The target is a putative hydrolase from Streptococcus.

Target sequence: MKILQEARDFVYAELKDEMSGHDWWHIVRVTNIAVEIAKQERADVFICELAALLHDIADGKLNESEEVGLQKVEQWLQNHQASEAEIAHVLEIVSTMSFKGDHQQKNISTLEGKIVQDADRLERLE

Starting minibinder sequence: SKEDKIMLAKKIRRYYRKLKVKDPELRKEFKEGMKEFKEEIKNDSKTPKGYMKGIRVGLILMRLHQ

A model of the two together, with the target as the first chain:
């Protein structure tokens, strides 16, 4: 789908200056993991892929605040004609993933959100 | 890619060792799942069967020790 390729291009451009390169490759691996889990669970693959691609854009380390980051994601989705339902779902997932404190798993209400969070955690294993 | 699968397999094995899992059923599940994952990597398969087994094992380990 066109919006998914546009999301890859956007995220690559936003993250390409990371010296380690791990931010972009992290996105690639999380997205691949999330898509495969979504297929097996018969979840919404499109939502999982889109949220996985965008999940680090809202990171507070990359923005003045998490709210600024979430607004960037929302604006991007609006400009690329995501539906209101798609925007709301992706923002819920991204916002719960960008919360790095305790209890982050308790805010996840959808199968797609759980999948993307699981994919992110699995890729971050040290 | 094949390299991404190798990296994931290494991460899962390292995490498993850190956990010092004692449960014999979980140890068996880890061994069997990683065997299938390793076979997929070796064969450079485009089907995700072994990849999903590796993912599933990793998720089980994470959920036990969150």
């Amino acid at each position: 789908m066109k919006i998914l390729q546009e999301a890859r291009d956007f995220v690559y451009a936003e993250l390409k200056d990371e010296m380690s390169g791990h931010d972009w490759w992290h996105i690639v691996r999380v997205t691949n993991i999330a898509v495969e889990i979504a297929k097996q669970e018969r979840a919404d693959v499109f939502i999982c892929e889109l949220a996985a691609l965008l999940h680090d854009i809202a990171d507070g380390k990359l923005n003045e605040s998490e709210e600024v980051g979430l607004q960037k994601v929302e604006q991007w989705l609006q400009n690329h004609q995501a539906s209101e339902a798609e925007i709301a779902h992706v923002l819920e997932i991204v916002s719960t993933m960008s919360f790095k404190g305790d209890h982050q798993q308790k805010n996840i209400s959808t199968l797609e959100g759980k999948i993307v969070q699981d994919a992110d955690r699995l890729e971050r294993l040290e | 890619s094949k390299e991404d699968k190798i990296m994931l397999a290494k991460k899962i094995r390292r995490y498993y060792r850190k956990l010092k899992v004692k449960d014999p059923e979980l140890r068996k599940e880890f061994k069997e799942g990683m065997k299938e994952f390793k076979e997929e990597i070796k064969n450079d398969s485009k089907t995700p069967k072994g990849y999903m087994k590796g993912i599933r094992v990793g998720l089980i380990l994470m959920r036990l020790h969150q």

Every structure and binding effect described here is predicted by computation, not measured.

How does leucine in place of both Tyr15 and Met62 of the binder change affinity for the target? Tyr15 rests on target Leu125, and Met62 on target Arg121, Leu122 and Leu125.

Prediction: It probably raises affinity greatly, and both edits are carried forward. The leucines keep the same partners, and binder Lys11 gains a hydrogen bond to the backbone of target Leu125. The binder may settle more closely against this patch, but neither edit can be credited alone.

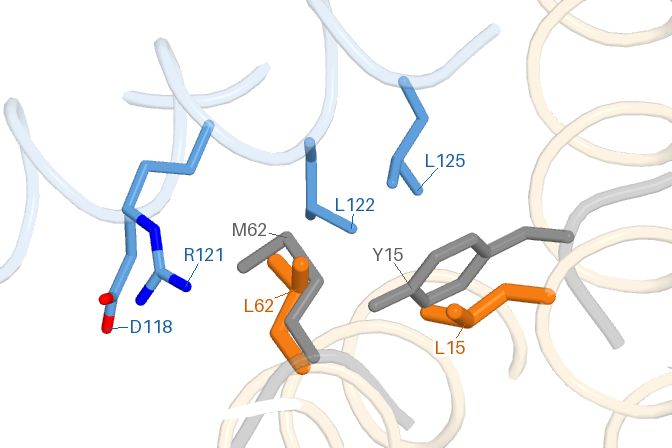
Leucines in place of Tyr15 and Met62 near target Asp118, Arg121, Leu122 and Leu125, with old side chains gray, new ones orange and target residues blue. Each close-up shows one of several predicted models, with close polar atoms joined by dashes; a bond that most other predictions lack is treated as absent in the text.

Can valine in place of Lys11, lysine in place of Arg14 and tryptophan in place of Leu62 be regarded as beneficial? Lys11 hydrogen-bonds to the target backbone at Glu123 and Leu125 and forms a salt bridge with Glu123. Arg14 bonds to the backbone of target Glu126, while Leu62 meets target Arg121, Leu122 and Leu125.

Prediction: No, they are expected to be highly detrimental and are dropped. No reliable bound structure emerges. Valine's side chain cannot make lysine's polar contacts, and tryptophan may crowd its site.

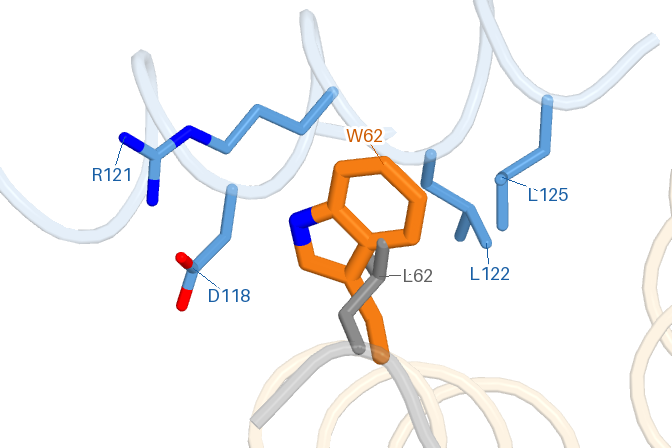
Tryptophan in place of Leu62, with target Asp118, Arg121, Leu122 and Leu125.

Which way does binding move with methionine in place of Leu62 and tyrosine in place of Arg63? Leu62 lies against target Arg121, Leu122 and Leu125, and Arg63 forms a salt bridge with target Asp118.

Prediction: Steeply downward in the model, so the best design so far stands. The mutant cannot be placed on the target with confidence. Tyrosine cannot keep the salt bridge, but that need not be the cause, which remains unclear.

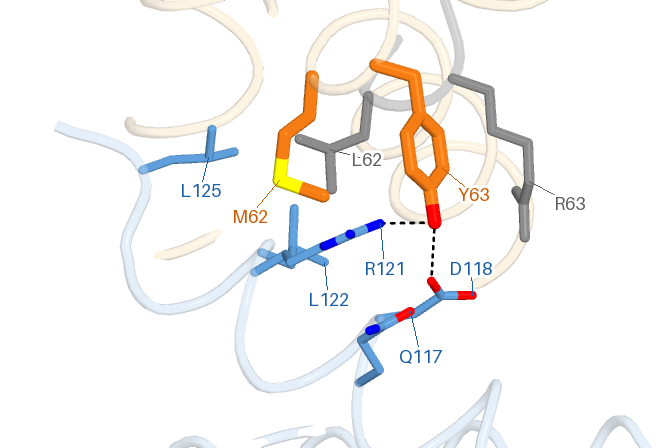
Methionine in place of Leu62 and tyrosine in place of Arg63, with target Asp118, Arg121, Leu122 and Leu125.

What happens to binding when the binder carries leucine in place of Gly54 and methionine in place of Leu62? Both sit in helix 3, where Gly54 has no lasting target contact and Leu62 touches target Arg121, Leu122 and Leu125.

Prediction: Binding probably improves, and this becomes the best design so far. Met62 keeps those partners, and Leu54 finds no steady one. Binder Leu8 gains contact with target Ile33, although salt bridges to target Arg29 and Glu123 disappear. The contacts do not readily explain the gain; leucine, which favors helices more than glycine does, may steady helix 3.

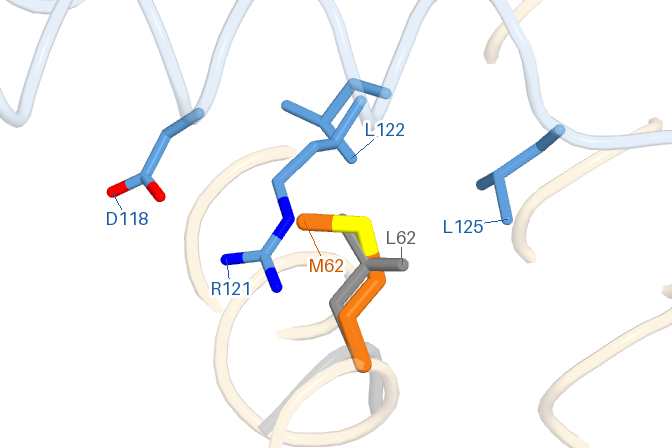
Methionine in place of Leu62, with target Asp118, Arg121, Leu122 and Leu125.

How does complex formation respond to lysine in place of Arg14 and arginine in place of Met52? Arg14 bonds to the backbone of target Glu126, and Met52 lies against target Glu36, Ile37 and Gln40.

Prediction: It is predicted to be about unaffected, and the edits are not kept. Lys14 only grazes target Glu126, while Arg52 retains target Glu36 and Gln40. New contacts, from binder Leu15 to target Leu125 and binder Leu59 to target Ile37, may offset the losses.

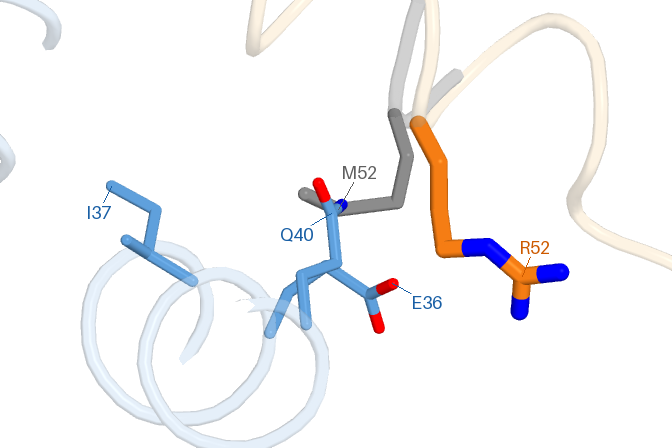
Arginine in place of Met52, with target Glu36, Ile37 and Gln40.

Should a mutant with glycine in place of Lys11, asparagine in place of Arg14 and serine in place of Met52 be avoided? Lys11 and Arg14 together hold the target backbone at Glu123, Leu125 and Glu126, and Met52 touches target Glu36, Ile37 and Gln40.

Prediction: Yes, computed binding drops sharply. Ser52 makes hydrogen bonds to target Glu36 and Gln40, but Gly11 and Asn14 lose the bonds to the target backbone. The short replacements probably cannot reach across from helix 1.

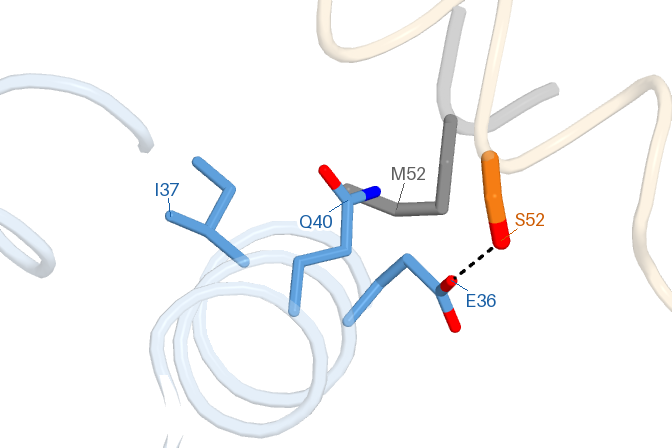
Serine in place of Met52, with target Glu36, Ile37 and Gln40.

How does glutamate in place of both Asp4 and Gly58 change affinity? Asp4 leans on target Arg29, and Gly58 just brushes target Leu122.

Prediction: It probably lowers affinity greatly, and the edits are discarded. No dependable complex is found. A charged side chain pushed toward the nonpolar target Leu122 is a plausible cause, though the edits are not separated.

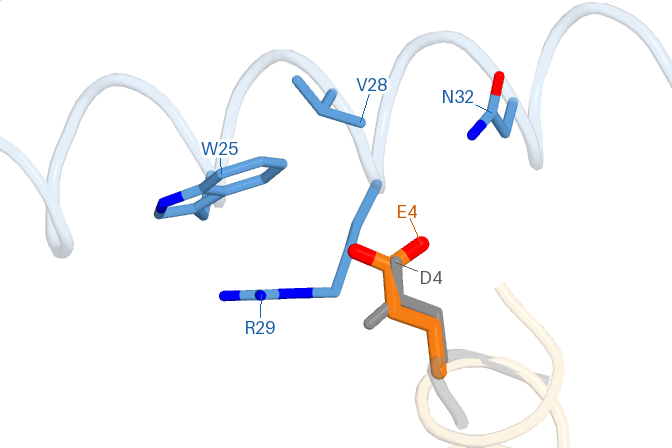
Glutamate in place of Asp4, laid onto the earlier design's pose, with target Trp25, Val28, Arg29 and Asn32.

Can tryptophan in place of Met7 and tyrosine in place of Arg14 be considered helpful for engaging the target? Met7 scarcely reaches target Arg29, and Arg14 bonds to the backbone of target Glu126.

Prediction: No, the pair is predicted to be detrimental and is left behind. Trp7 settles against target Arg29 and Glu123, but Tyr14 has no stable partner, and binder Lys11 loses its packing against target Leu125. The bulky rings may shift how helix 1 sits.

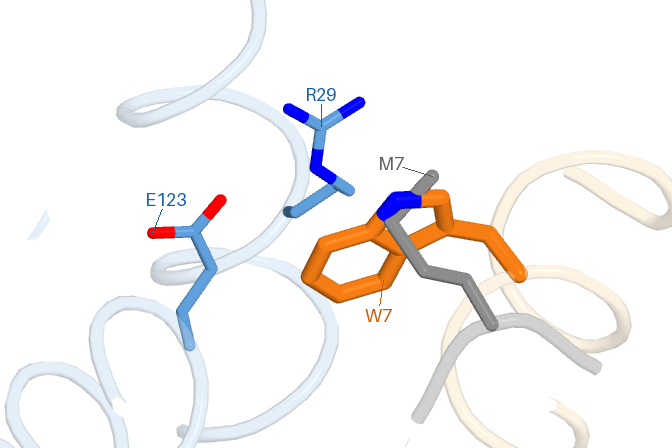
Tryptophan in place of Met7, with target Arg29 and Glu123.

In which direction does binding shift with valine in place of Met52 and leucine in place of Met62? Met52 contacts target Glu36, Ile37 and Gln40, and Met62 contacts target Arg121, Leu122 and Leu125.

Prediction: No clear shift is expected, so the methionines stay. Val52 loses target Ile37, Leu62 keeps the same partners, and binder Lys11 regains its salt bridge with target Glu123. Leucine and methionine, both nonpolar and similar in size, appear to suit position 62 about equally.

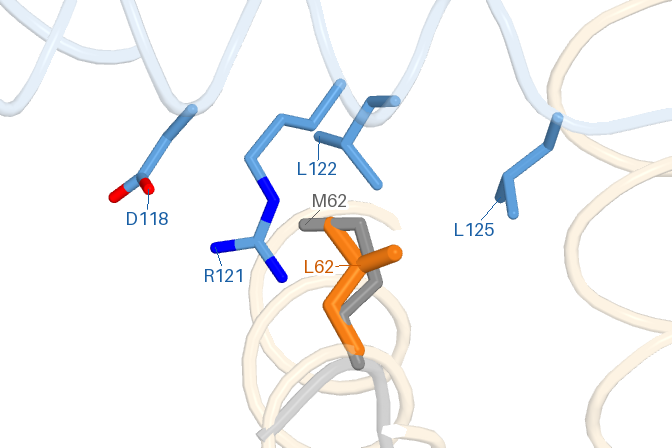
Leucine in place of Met62, with target Asp118, Arg121, Leu122 and Leu125.

What happens to binding with leucine in place of Lys11 and phenylalanine in place of Leu59? Lys11 bonds to the target backbone at Glu123 and Leu125, and Leu59 sits against target Asp118 and Leu122.

Prediction: Binding probably deteriorates severely, and neither edit is kept. The bound arrangement is uncertain. Leucine lacks the amino group that lysine can offer to backbone oxygens, and phenylalanine may be too large for its site.

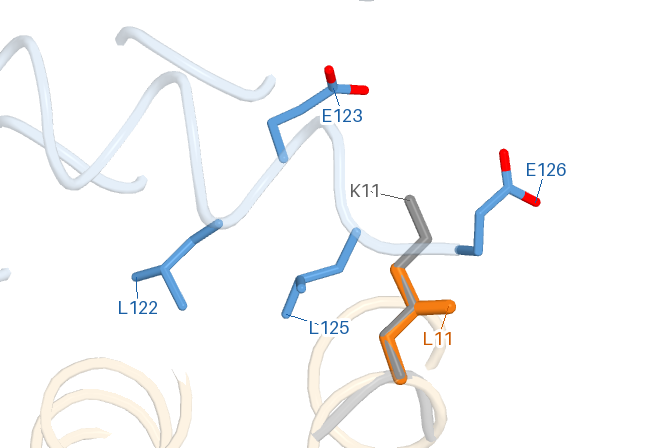
Leucine in place of Lys11, laid onto the earlier design's pose, with target Leu122, Glu123, Leu125 and Glu126.

What is the effect on complex formation of lysine in place of Arg14, asparagine in place of Pro48 and alanine in place of Gly58? Arg14 bonds to the backbone of target Glu126. Pro48, in a loop, grazes target Glu36, and Gly58 grazes target Leu122.

Prediction: Complex formation is predicted to stay much the same, so the best design so far stands. Asn48 gains a hydrogen bond to target Glu36, and Ala58 still only brushes target Leu122. Binder Lys14 and Lys11 lack the earlier bonds to target Glu126 and Glu123 respectively, so gains and losses may cancel.

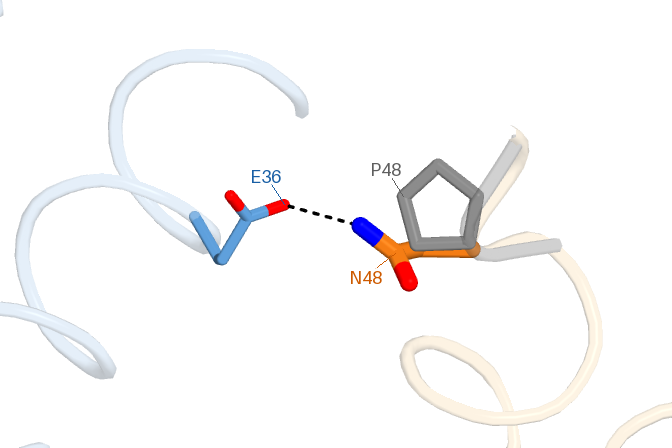
Asparagine in place of Pro48, with target Glu36.

Should valine in place of Lys11, together with asparagine in place of Pro48, be avoided? Lys11 bonds to the target backbone and lies along target Leu125 and Glu126, while Pro48 hardly meets target Glu36.

Prediction: Yes, modelled binding falls steeply, and no trustworthy complex results. Since Asn48 is tolerated in the preceding mutant, the likelier cause is the loss of lysine's reach and hydrogen bonds.

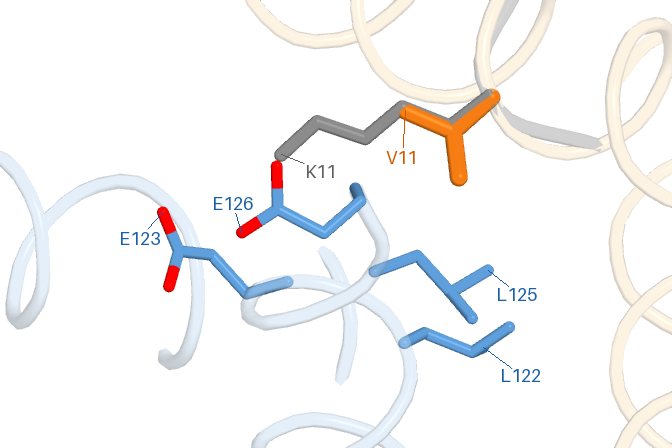
Valine in place of Lys11, laid onto the earlier design's pose, with target Leu122, Glu123, Leu125 and Glu126.

How do tyrosine in place of Leu15, alanine in place of Gly58 and tyrosine in place of Arg63 change affinity? Leu15 lightly touches target Leu125, Gly58 brushes target Leu122, and Arg63 now sits near another positive charge, target Lys114.

Prediction: They probably raise it, and all three are carried forward. Tyr15 rests against target Leu125, while Ala58 and Tyr63 only skim target Leu122 and Arg121 respectively. Fuller packing, a steadier helix and less charge repulsion could each contribute. Tyr63 also appears in an earlier mutant that fares badly, so its effect may depend on its surroundings.

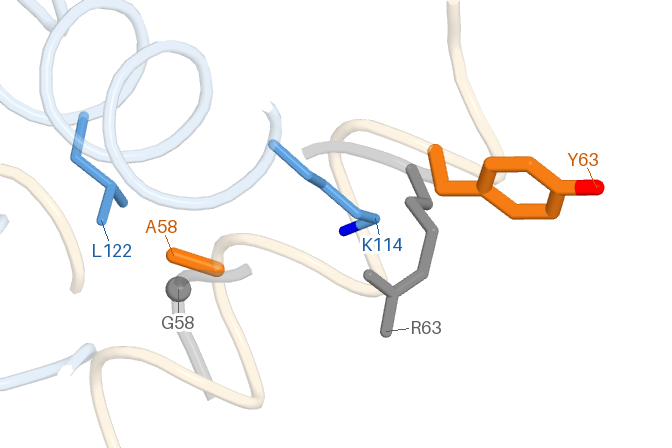
Tyrosine in place of Arg63 and alanine in place of Gly58, with target Lys114 and Leu122.

Can phenylalanine in place of Leu8 and tyrosine in place of Lys11 be regarded as beneficial? Leu8 nestles against target Ile33 and Leu122, and Lys11 bonds to the target backbone at Glu123 and Leu125.

Prediction: No, they are expected to be very harmful and are dropped. The model finds no convincing placement. The rings may fit poorly, and tyrosine is unlikely to reproduce lysine's bonds.

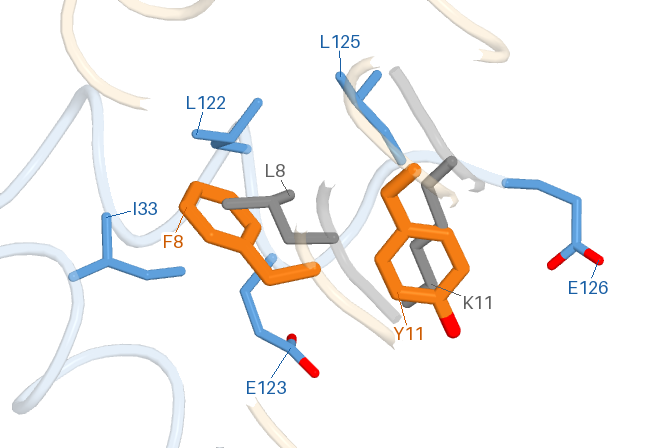
Phenylalanine in place of Leu8 and tyrosine in place of Lys11, with target Ile33, Leu122, Glu123, Leu125 and Glu126.

Which way does binding go with valine in place of both Leu8 and Met52? Leu8 touches target Ile33 and Leu122, and Met52 touches target Ile37 and Gln40.

Prediction: Downward in the model, so the best design so far is retained. Val8 meets target Arg29 and Ile33 but loses Leu122, and Val52 keeps only target Gln40. Because Val52 is tolerated in an earlier mutant, the shorter side chain at position 8 is the stronger suspect.

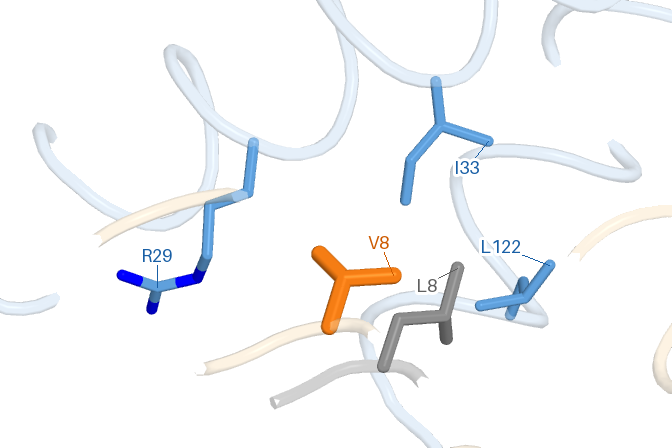
Valine in place of Leu8, with target Arg29, Ile33 and Leu122.

What happens to binding with tyrosine in place of Pro48 and phenylalanine in place of Ile55? Pro48 skims target Glu36, and Ile55 fits against target Ile37 and Leu122.

Prediction: Binding probably deteriorates greatly, and the edits are set aside. No reliable complex emerges. Phenylalanine may overfill the space that isoleucine occupies, though the loop edit could also matter.

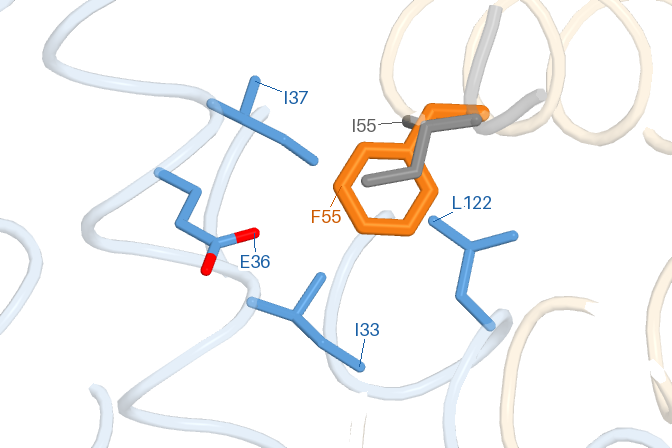
Phenylalanine in place of Ile55, with target Ile33, Glu36, Ile37 and Leu122.

How does complex formation fare with tyrosine in place of Leu8, tryptophan in place of Tyr15 and lysine in place of Tyr51? Leu8 contacts target Ile33 and Leu122, Tyr15 contacts target Leu125, and Tyr51 contacts target Glu36.

Prediction: It is predicted to be strongly disfavored, and the edits are not kept. The binder's position is unresolved. A large ring with a hydroxyl group may suit the nonpolar site of Leu8 poorly, but any of the edits could contribute.

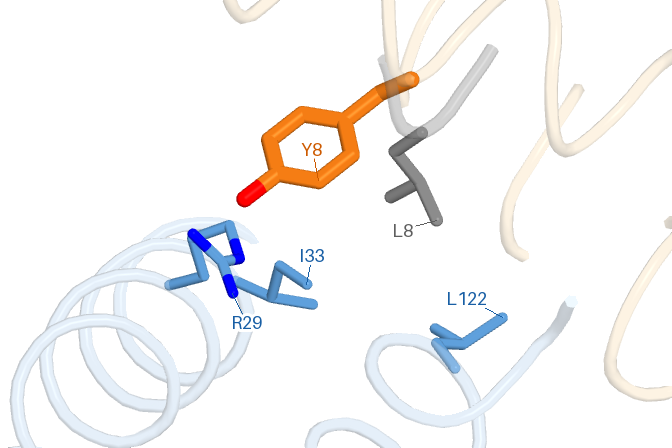
Tyrosine in place of Leu8, laid onto the earlier design's pose, with target Arg29, Ile33 and Leu122.

The best design overall is: SKEDKIMLAKKIRRYYRKLKVKDPELRKEFKEGMKEFKEEIKNDSKTPKGYMKLIRVALILMYLHQ

It carries leucine in place of Gly54, alanine in place of Gly58 and tyrosine in place of Arg63, with Tyr15 and Met62 restored. Its predicted binding is far better than that of the starting design, and its interface is modelled with confidence.

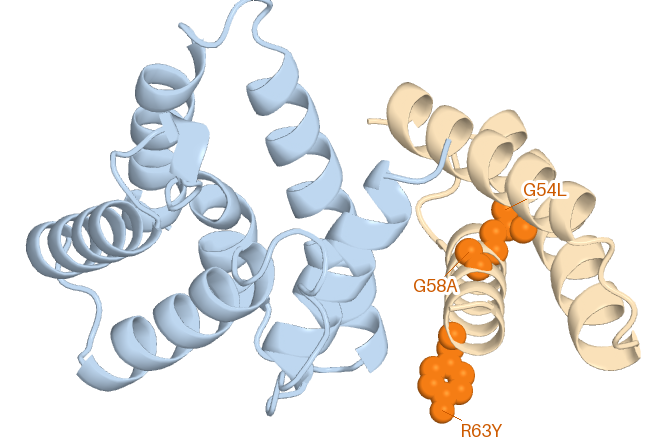
The whole final complex, with the target pale blue, the binder pale orange and side chains that differ from the start as orange spheres.

The predictions favor a binder that covers target Ile33, Ile37, Leu122 and Leu125 with medium-sized nonpolar side chains: Leu8, Ile55, Leu59 and methionine or leucine at 62. They also favor binder Lys11, hydrogen-bonded to the target backbone at Glu123 and Leu125. Every mutant that replaces it fares far worse, although each carries other edits too.

Binder Asp4, Arg14, Tyr15, Tyr51 and Met52 complete the interface, with lysine apparently tolerated at 14, leucine at 15, and arginine or valine at 52. In helix 3, the predictions favor leucine at 54, alanine at 58 and uncharged tyrosine at 63 in combination, though these hardly touch the target. With the caution that no edit is tested alone, they argue against replacing Lys11, shortening Leu8, placing a negative charge at 58, or introducing aromatic rings at 8, 55, 59 or 62.